# A minibinder against a winged helix domain

The starting design is a 75-residue minibinder that lays its first helix across a largely helical surface of its target, a bacterial winged helix DNA-binding domain-containing protein. All structures and binding effects described here come from computation rather than laboratory measurement.

Target sequence: MVKTRPAFNPIVHPAHRLQICSFLAGVKEGEFRPLREELGVSDSVLSKQLRILEEAGYVALRKAPVAGKGRVRTWITLTRPGKRALESHIAALHRMTRGALPVA

Starting design: SREEERRERRERKGLLEALKFYAGVRIRWLDRLAREDGLDPAEHRRQRKPLMAALNGVLDALAAVKREEEADAAQ

Co-folded model of the target and the binder:
């Protein structure tokens, strides 16, 4: 089961940021455009969410220029603190809802 | 009171929706790895099973919340 102590995390809880973290937990590195397409949001919305996560220390952005002008690939990773924050948040949600599940 | 019950129900619903969303994202991504990135089929099933169990539990809980909302609205 989850080894992380439950702790509700308001940075991770909003839907887009939860989706971003959940996505990144399953890969070594995510790329900006595929992630944006999965979320169904604009570039500006995704960039804002990634900035918030980066400022919290939960994701790391790495930019690599590609041959040609004006094109930069952005790679995103979930940091170790970000993985722990996601896991503890999900554990908290499970704890908070376990008593609310129906008894057959 | 009824107001407190409705507030607690709304809060519970919101938390359940977050868990549903998380489980859905994890399952969709896991299925993608199995299709496109060579995830071992046994490992795919092993990881998927508890996510599906959690999702089914959340869906049952959300159905119960819906019945509570309908009963409340009928009064």

At one end of the interface, binder Arg12, Leu15, Leu16 and Leu19 meet the target stretch from Leu93 to Ala100. In the middle, binder Phe21 rests against target Leu18 and Gln19, binder Tyr22 against target Leu86 and Ile90, and binder Val25 against target Ser22. At the other end, binder Arg28 forms a salt bridge with target Glu38, and binder Trp29 covers target Phe23, Gly26 and Val27. The binder's second helix contributes Ala61, which touches target Leu101.

Every replacement below is made in the binder, and each design is built on and compared with the running best.

## The first helix and its surroundings

Design 1 makes the replacement Trp29→Val, and modeling suggests a large gain in affinity. Valine keeps the contacts with target Phe23 and Gly26, but gives up target Val27 and tryptophan's hydrogen bond to the Gly26 backbone. Binder Val25 now reaches target Phe23 and binder Arg26 reaches target Ala25, while binder Leu19 loses target Thr97. A reasonable inference is that removing the bulky ring lets this part of the helix settle closer, which is worth more than the hydrogen bond. Val29 is carried forward.

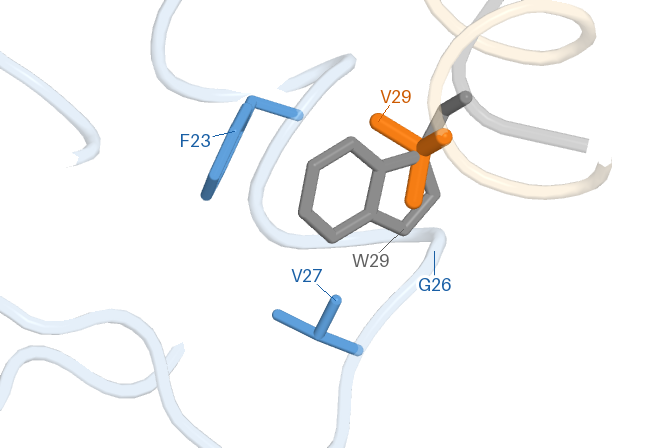
Trp29→Val beside target Phe23, Gly26 and Val27, with the old side chain in gray, the new one in orange and target residues in blue. Dashes in these pictures mark polar contacts in a single prediction; the text counts only contacts that most of the models share.

Design 2 models Tyr22→Leu with Val65→Ala, and the pair appears to impair binding severely. In the running best, Tyr22 spans target Ser22, Leu86 and Ile90, whereas binder Val65 has no lasting partner on the target. The variant cannot be placed reliably, so its contacts are unknown. Loss of the aromatic ring is the likelier cause, although the replacements are not separated. Neither is kept.

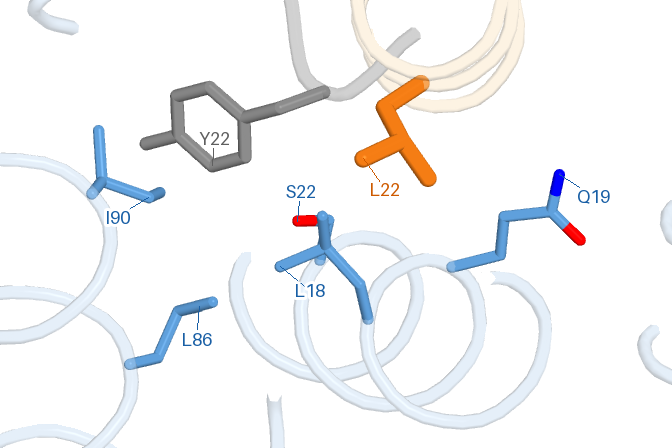
Tyr22→Leu among target Leu18, Gln19, Ser22, Leu86 and Ile90.

Once Tyr22→Glu and Glu68→Asn are made in design 3, the binder is expected to grip far more loosely than the running best does. Glu22 retains target Ile90 but loses Ser22 and Leu86, and binder position 68 makes no steady contact in either form. A carboxylate is costly to bury beside nonpolar side chains, so suspicion again falls on position 22. The running best stands.

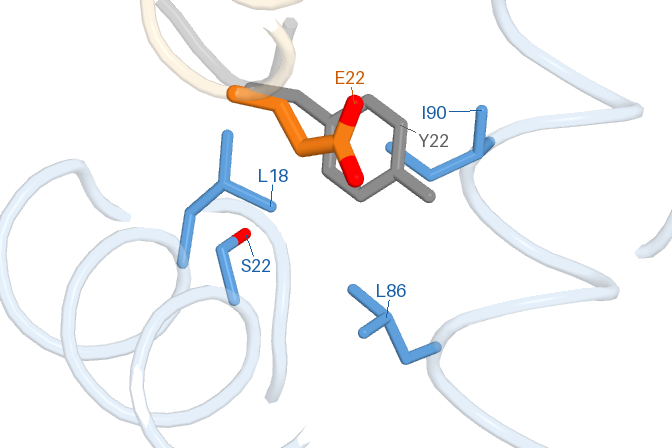
Tyr22→Glu with target Leu18, Ser22, Leu86 and Ile90.

According to the prediction, design 4, with Leu16→Lys and Arg28→Asn, binds far worse than the running best. Leu16 lies against target Thr97 and Arg28 pairs with target Glu38, but the variant has no dependable binding position. Lysine brings charge to a packing site, and asparagine is neutral and cannot form the salt bridge. Either could be responsible, and both are dropped.

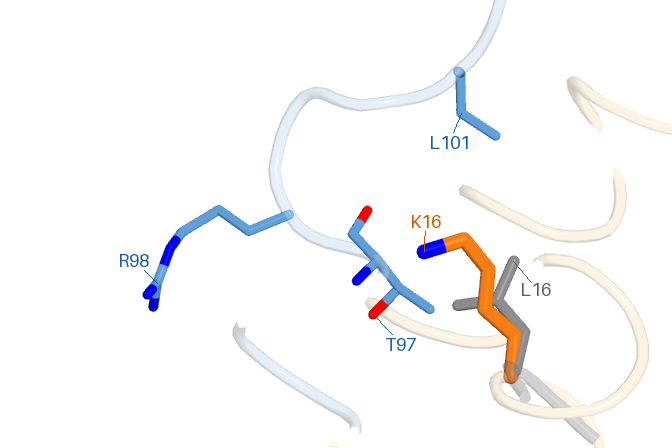
Leu16→Lys, laid onto the earlier design's pose, near target Thr97, Arg98 and Leu101.

Modeling suggests that upon Glu11→Val, in design 5, the binder retains about the same affinity. Neither side chain contacts the target consistently, which probably explains why removing a charge matters so little. Glu11 stays.

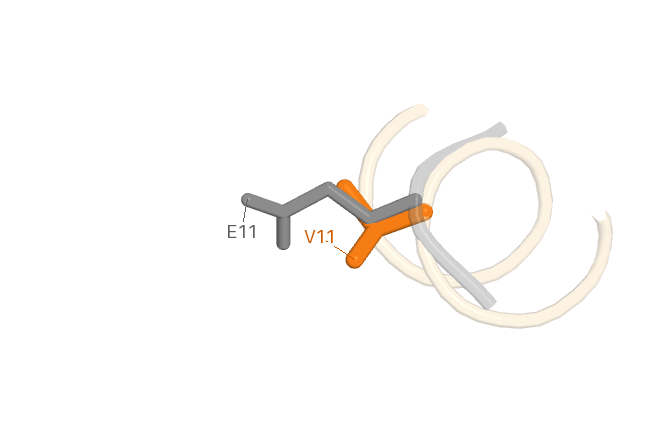
Glu11→Val, with no target residue close enough to draw.

Design 6 combines Arg12→Ile and Arg26→Leu, which appear in the model to weaken binding greatly. Beforehand, Arg12 touches target Ala100 and Arg26 touches target Ser22 and Ala25; afterward, the binder's placement is uncertain. Arginine can pack with its long stem while leaving its charged tip in water, which these shorter nonpolar residues may not imitate. The loss cannot be assigned to either replacement, and neither is kept.

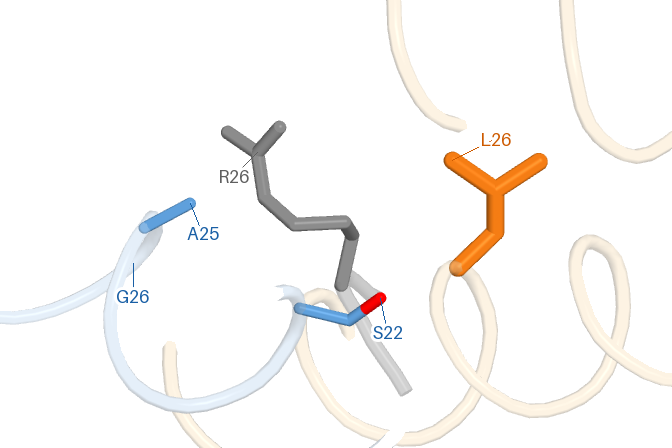
Arg26→Leu, laid onto the earlier design's pose, beside target Ser22, Ala25 and Gly26.

## The two ends of the interface and the second helix

With Leu15→Ala and Ala54→Leu in design 7, the binder is predicted to grip more tightly than the running best does. Leu15 contacts target Met96 and Thr97, whereas the smaller Ala15 sits against target Leu93 and Met96. On the second helix, Ala54 has no steady contact, while Leu54 grazes target His94 and Leu101.

The neighbors shift too. Binder Leu16 and Val58 gain target Leu101, and binder Ala18 gains target Leu93, although binder Tyr22 loses target Leu86. Moving bulk from one helix to the other may improve the fit around this nonpolar patch, but neither replacement can be credited alone. Both join Val29 in the running best.

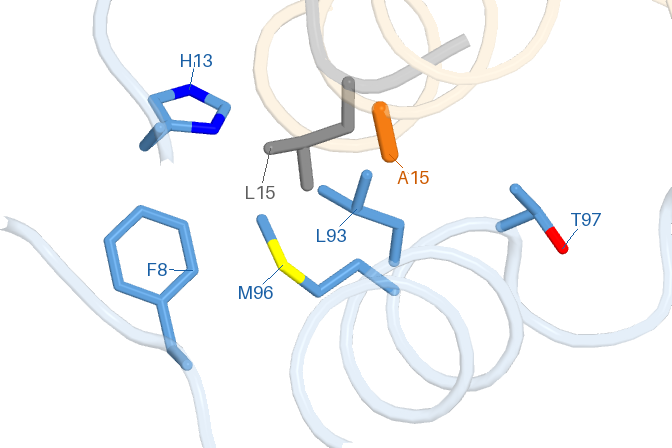
Leu15→Ala with target Leu93, Met96 and Thr97.

Design 8 carries Val29→Lys and Leu54→Lys, and by the prediction it binds far worse than the running best. Lys29 trades valine's packing against target Phe23 and Gly26 for a hydrogen bond to the Gly26 backbone, and Lys54 loses leucine's light contacts. Binder Val25 loses target Phe23 and binder Arg26 loses target Ser22, while binder Arg12 and Ala61 gain target Ala100. As in design 1, close packing seems more valuable than that hydrogen bond, though Lys54 may share the blame. Neither lysine is kept.

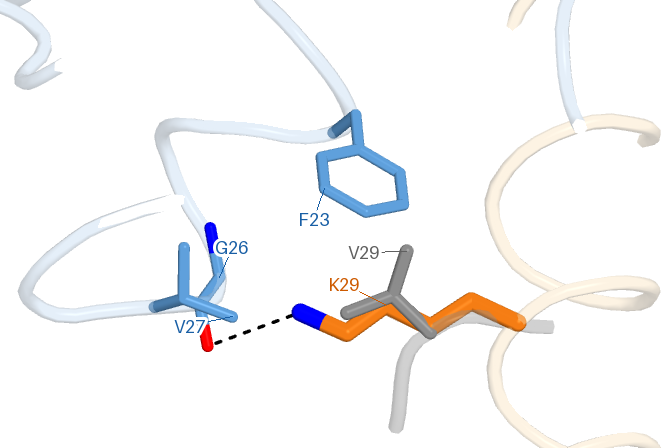
Val29→Lys beside target Phe23, Gly26 and Val27.

Upon Arg26→Val and Arg28→Leu, in design 9, modeling suggests a large loss of affinity. In the running best, Arg26 lies along target Ser22 and Ala25 and Arg28 pairs with target Glu38. The variant yields no trustworthy arrangement and is set aside. It shares the removal of Arg28 with design 4, which points to the salt bridge without isolating it.

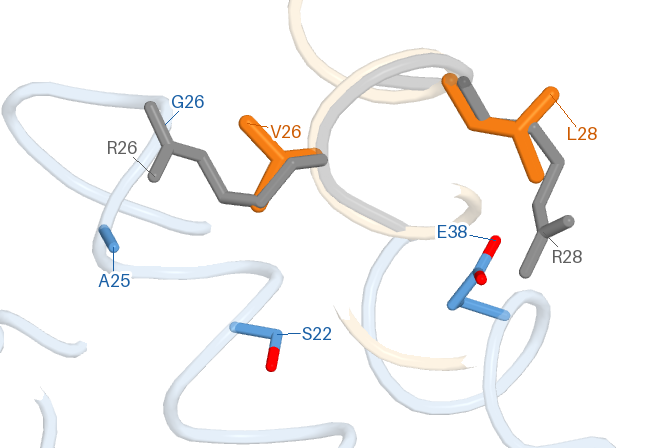
Arg26→Val and Arg28→Leu, laid onto the earlier design's pose, with target Ser22, Ala25, Gly26 and Glu38.

Design 10 models Ala63→Glu, which appears to leave binding essentially unaffected. This second-helix position does not engage the target with either residue, so the new charge presumably stays in water. Ala63 remains.

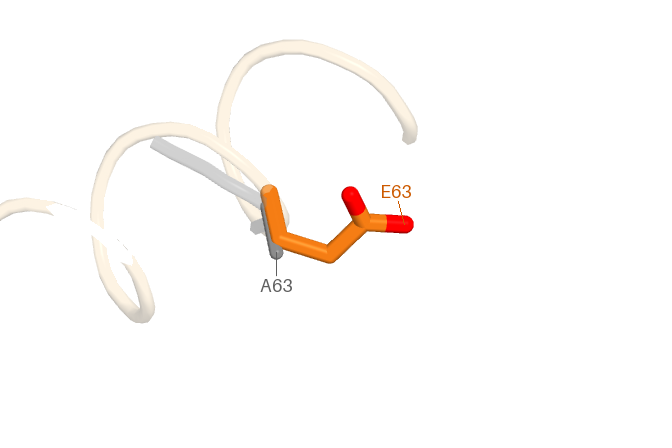
Ala63→Glu, with no target residue near enough to show.

Once Ala15→Leu and Arg26→Asn are made in design 11, the expected grip is far looser than that of the running best. Ala15 meets target Leu93 and Met96, and Arg26 meets target Ser22 and Ala25, but the variant's placement is too uncertain to read new contacts. Leucine might crowd the interface now that binder Leu54 is present, or asparagine, which is short and a poor helix former, might unsettle position 26. Neither is retained.

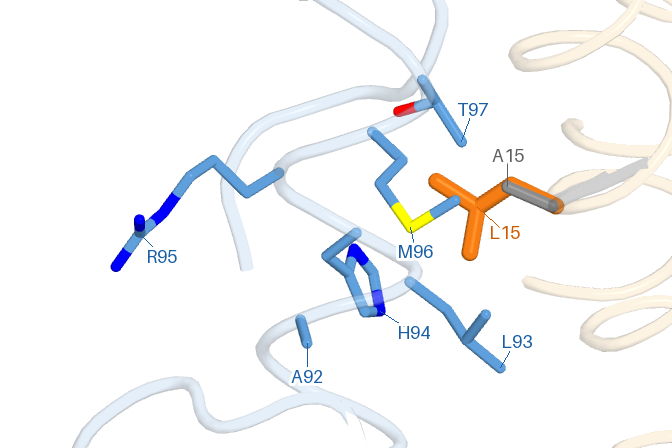
Ala15→Leu, laid onto the earlier design's pose, along the target stretch from Ala92 to Thr97.

## The surface around target Leu93 and Met96

Design 12 makes Glu11→Val on the current running best, and is predicted to bind about as well as it does. Unlike in design 5, Glu11 now touches target Met96. Valine preserves this contact, and binder Glu8 gains a salt bridge with target Arg98. Exposed salt bridges often contribute little because water competes for both partners, which may be the case here. The replacement is not kept.

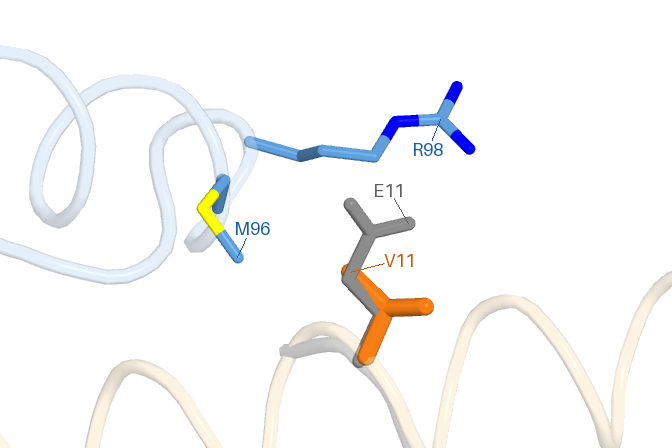
Glu11→Val near target Met96 and Arg98.

Modeling suggests that upon Leu19→Val, in design 13, the binder loses affinity. Leucine reaches target Ile90, Leu93 and His94. Valine keeps only Leu93 of these and picks up target Leu101, while binder Tyr22 regains target Leu86. The new contacts apparently do not compensate for the shorter reach, and valine's lower helix propensity may add to the cost. Leu19 stays.

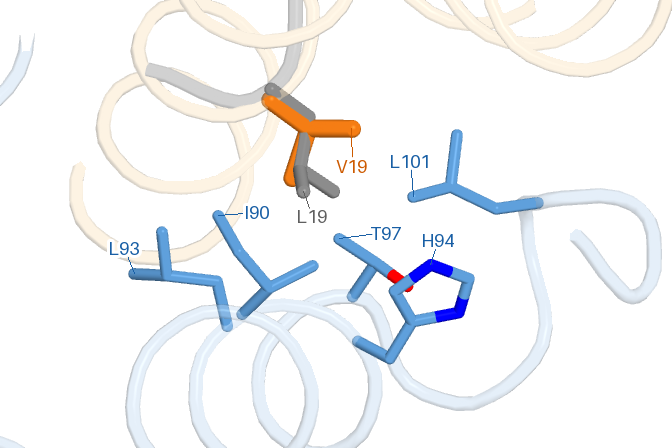
Leu19→Val among target Ile90, Leu93, His94, Thr97 and Leu101.

## The rim of the interface

Design 14 models Arg26→Gln, and binding appears about unchanged. Arginine's packing against target Ser22 and Ala25 gives way to a hydrogen bond with the Ser22 backbone. A positive charge therefore seems unnecessary here. The losses in designs 6, 9 and 11 could reflect the accompanying replacements, or a preference for a long polar side chain at position 26. Arg26 remains.

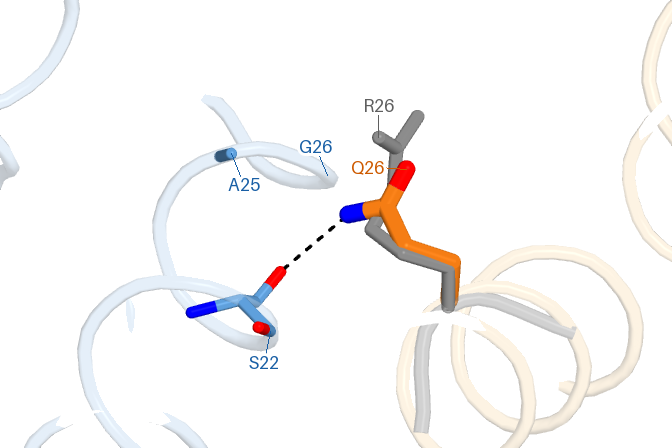
Arg26→Gln beside target Ser22, Ala25 and Gly26.

With Arg32→Tyr in design 15, the binder is expected to grip about as tightly as the running best does. Arginine only brushes target Phe23 and Pro34, and tyrosine finds no lasting contact, so there is probably little to lose. The running best is unchanged.

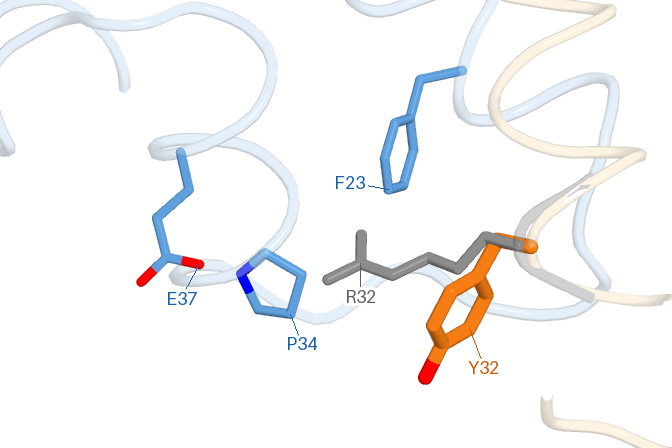
Arg32→Tyr near target Phe23, Pro34 and Glu37.

According to the prediction, design 16, the Glu11→Arg variant, binds much as the running best does. The contact with target Met96 becomes marginal, yet even reversing the charge has no clear effect, suggesting that this position contributes little. Glu11 stays.

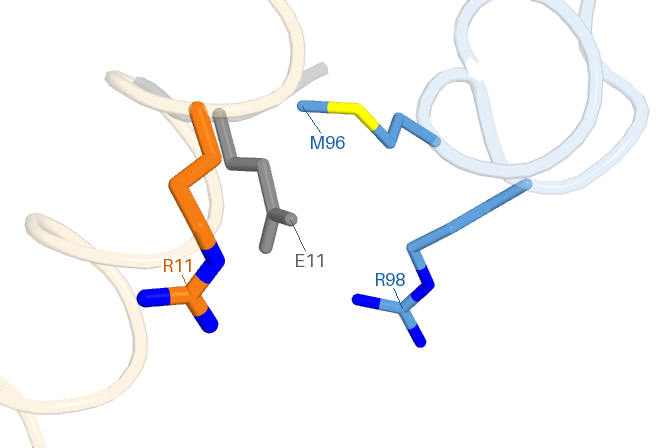
Glu11→Arg near target Met96 and Arg98.

## The interface as a whole

The best design overall is design 7, which carries Trp29→Val, Leu15→Ala and Ala54→Leu. It is predicted to bind far better than the start, and its interface is modeled with confidence.

Final design: SREEERRERRERKGALEALKFYAGVRIRVLDRLAREDGLDPAEHRRQRKPLMALLNGVLDALAAVKREEEADAAQ

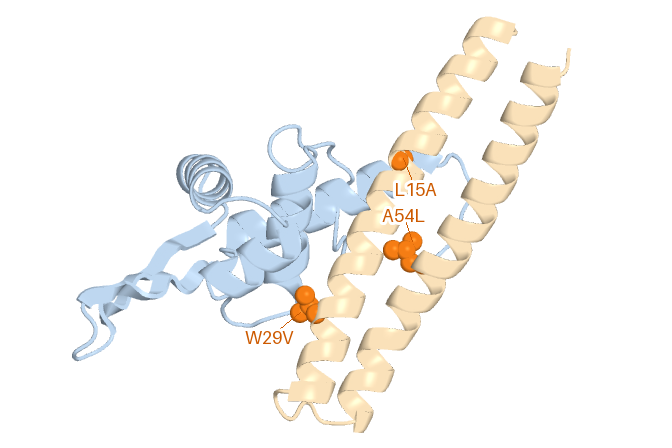
The final complex, with the target in pale blue, the binder in pale orange and the side chains that differ from the start as orange spheres.

The predictions favor a first helix whose nonpolar side chains are sized to the target surface. Binder position 29 does best with compact valine against target Phe23 and Gly26, while binder position 19 prefers leucine's reach toward target Ile90, Leu93 and His94. A small residue at binder position 15 is favored in combination with leucine at 54.

Paired replacements also support, less directly, keeping the binder's aromatic Tyr22 against target Ser22 and Ile90, its Leu16 against target Thr97 and Leu101, and its positive Arg28 opposite target Glu38. Binder Phe21 and Val25 sit centrally, but their preferences are untested. Binder position 26 accepts arginine or glutamine, and positions 11, 32 and 63 tolerate the replacements tried.

The predictions argue most directly against a bulky ring at binder position 29 and a shortened side chain at 19. More tentatively, they discourage removing the ring at 22, breaking the salt bridge at 28, and placing charge at packing positions 16, 22, 29 and 54.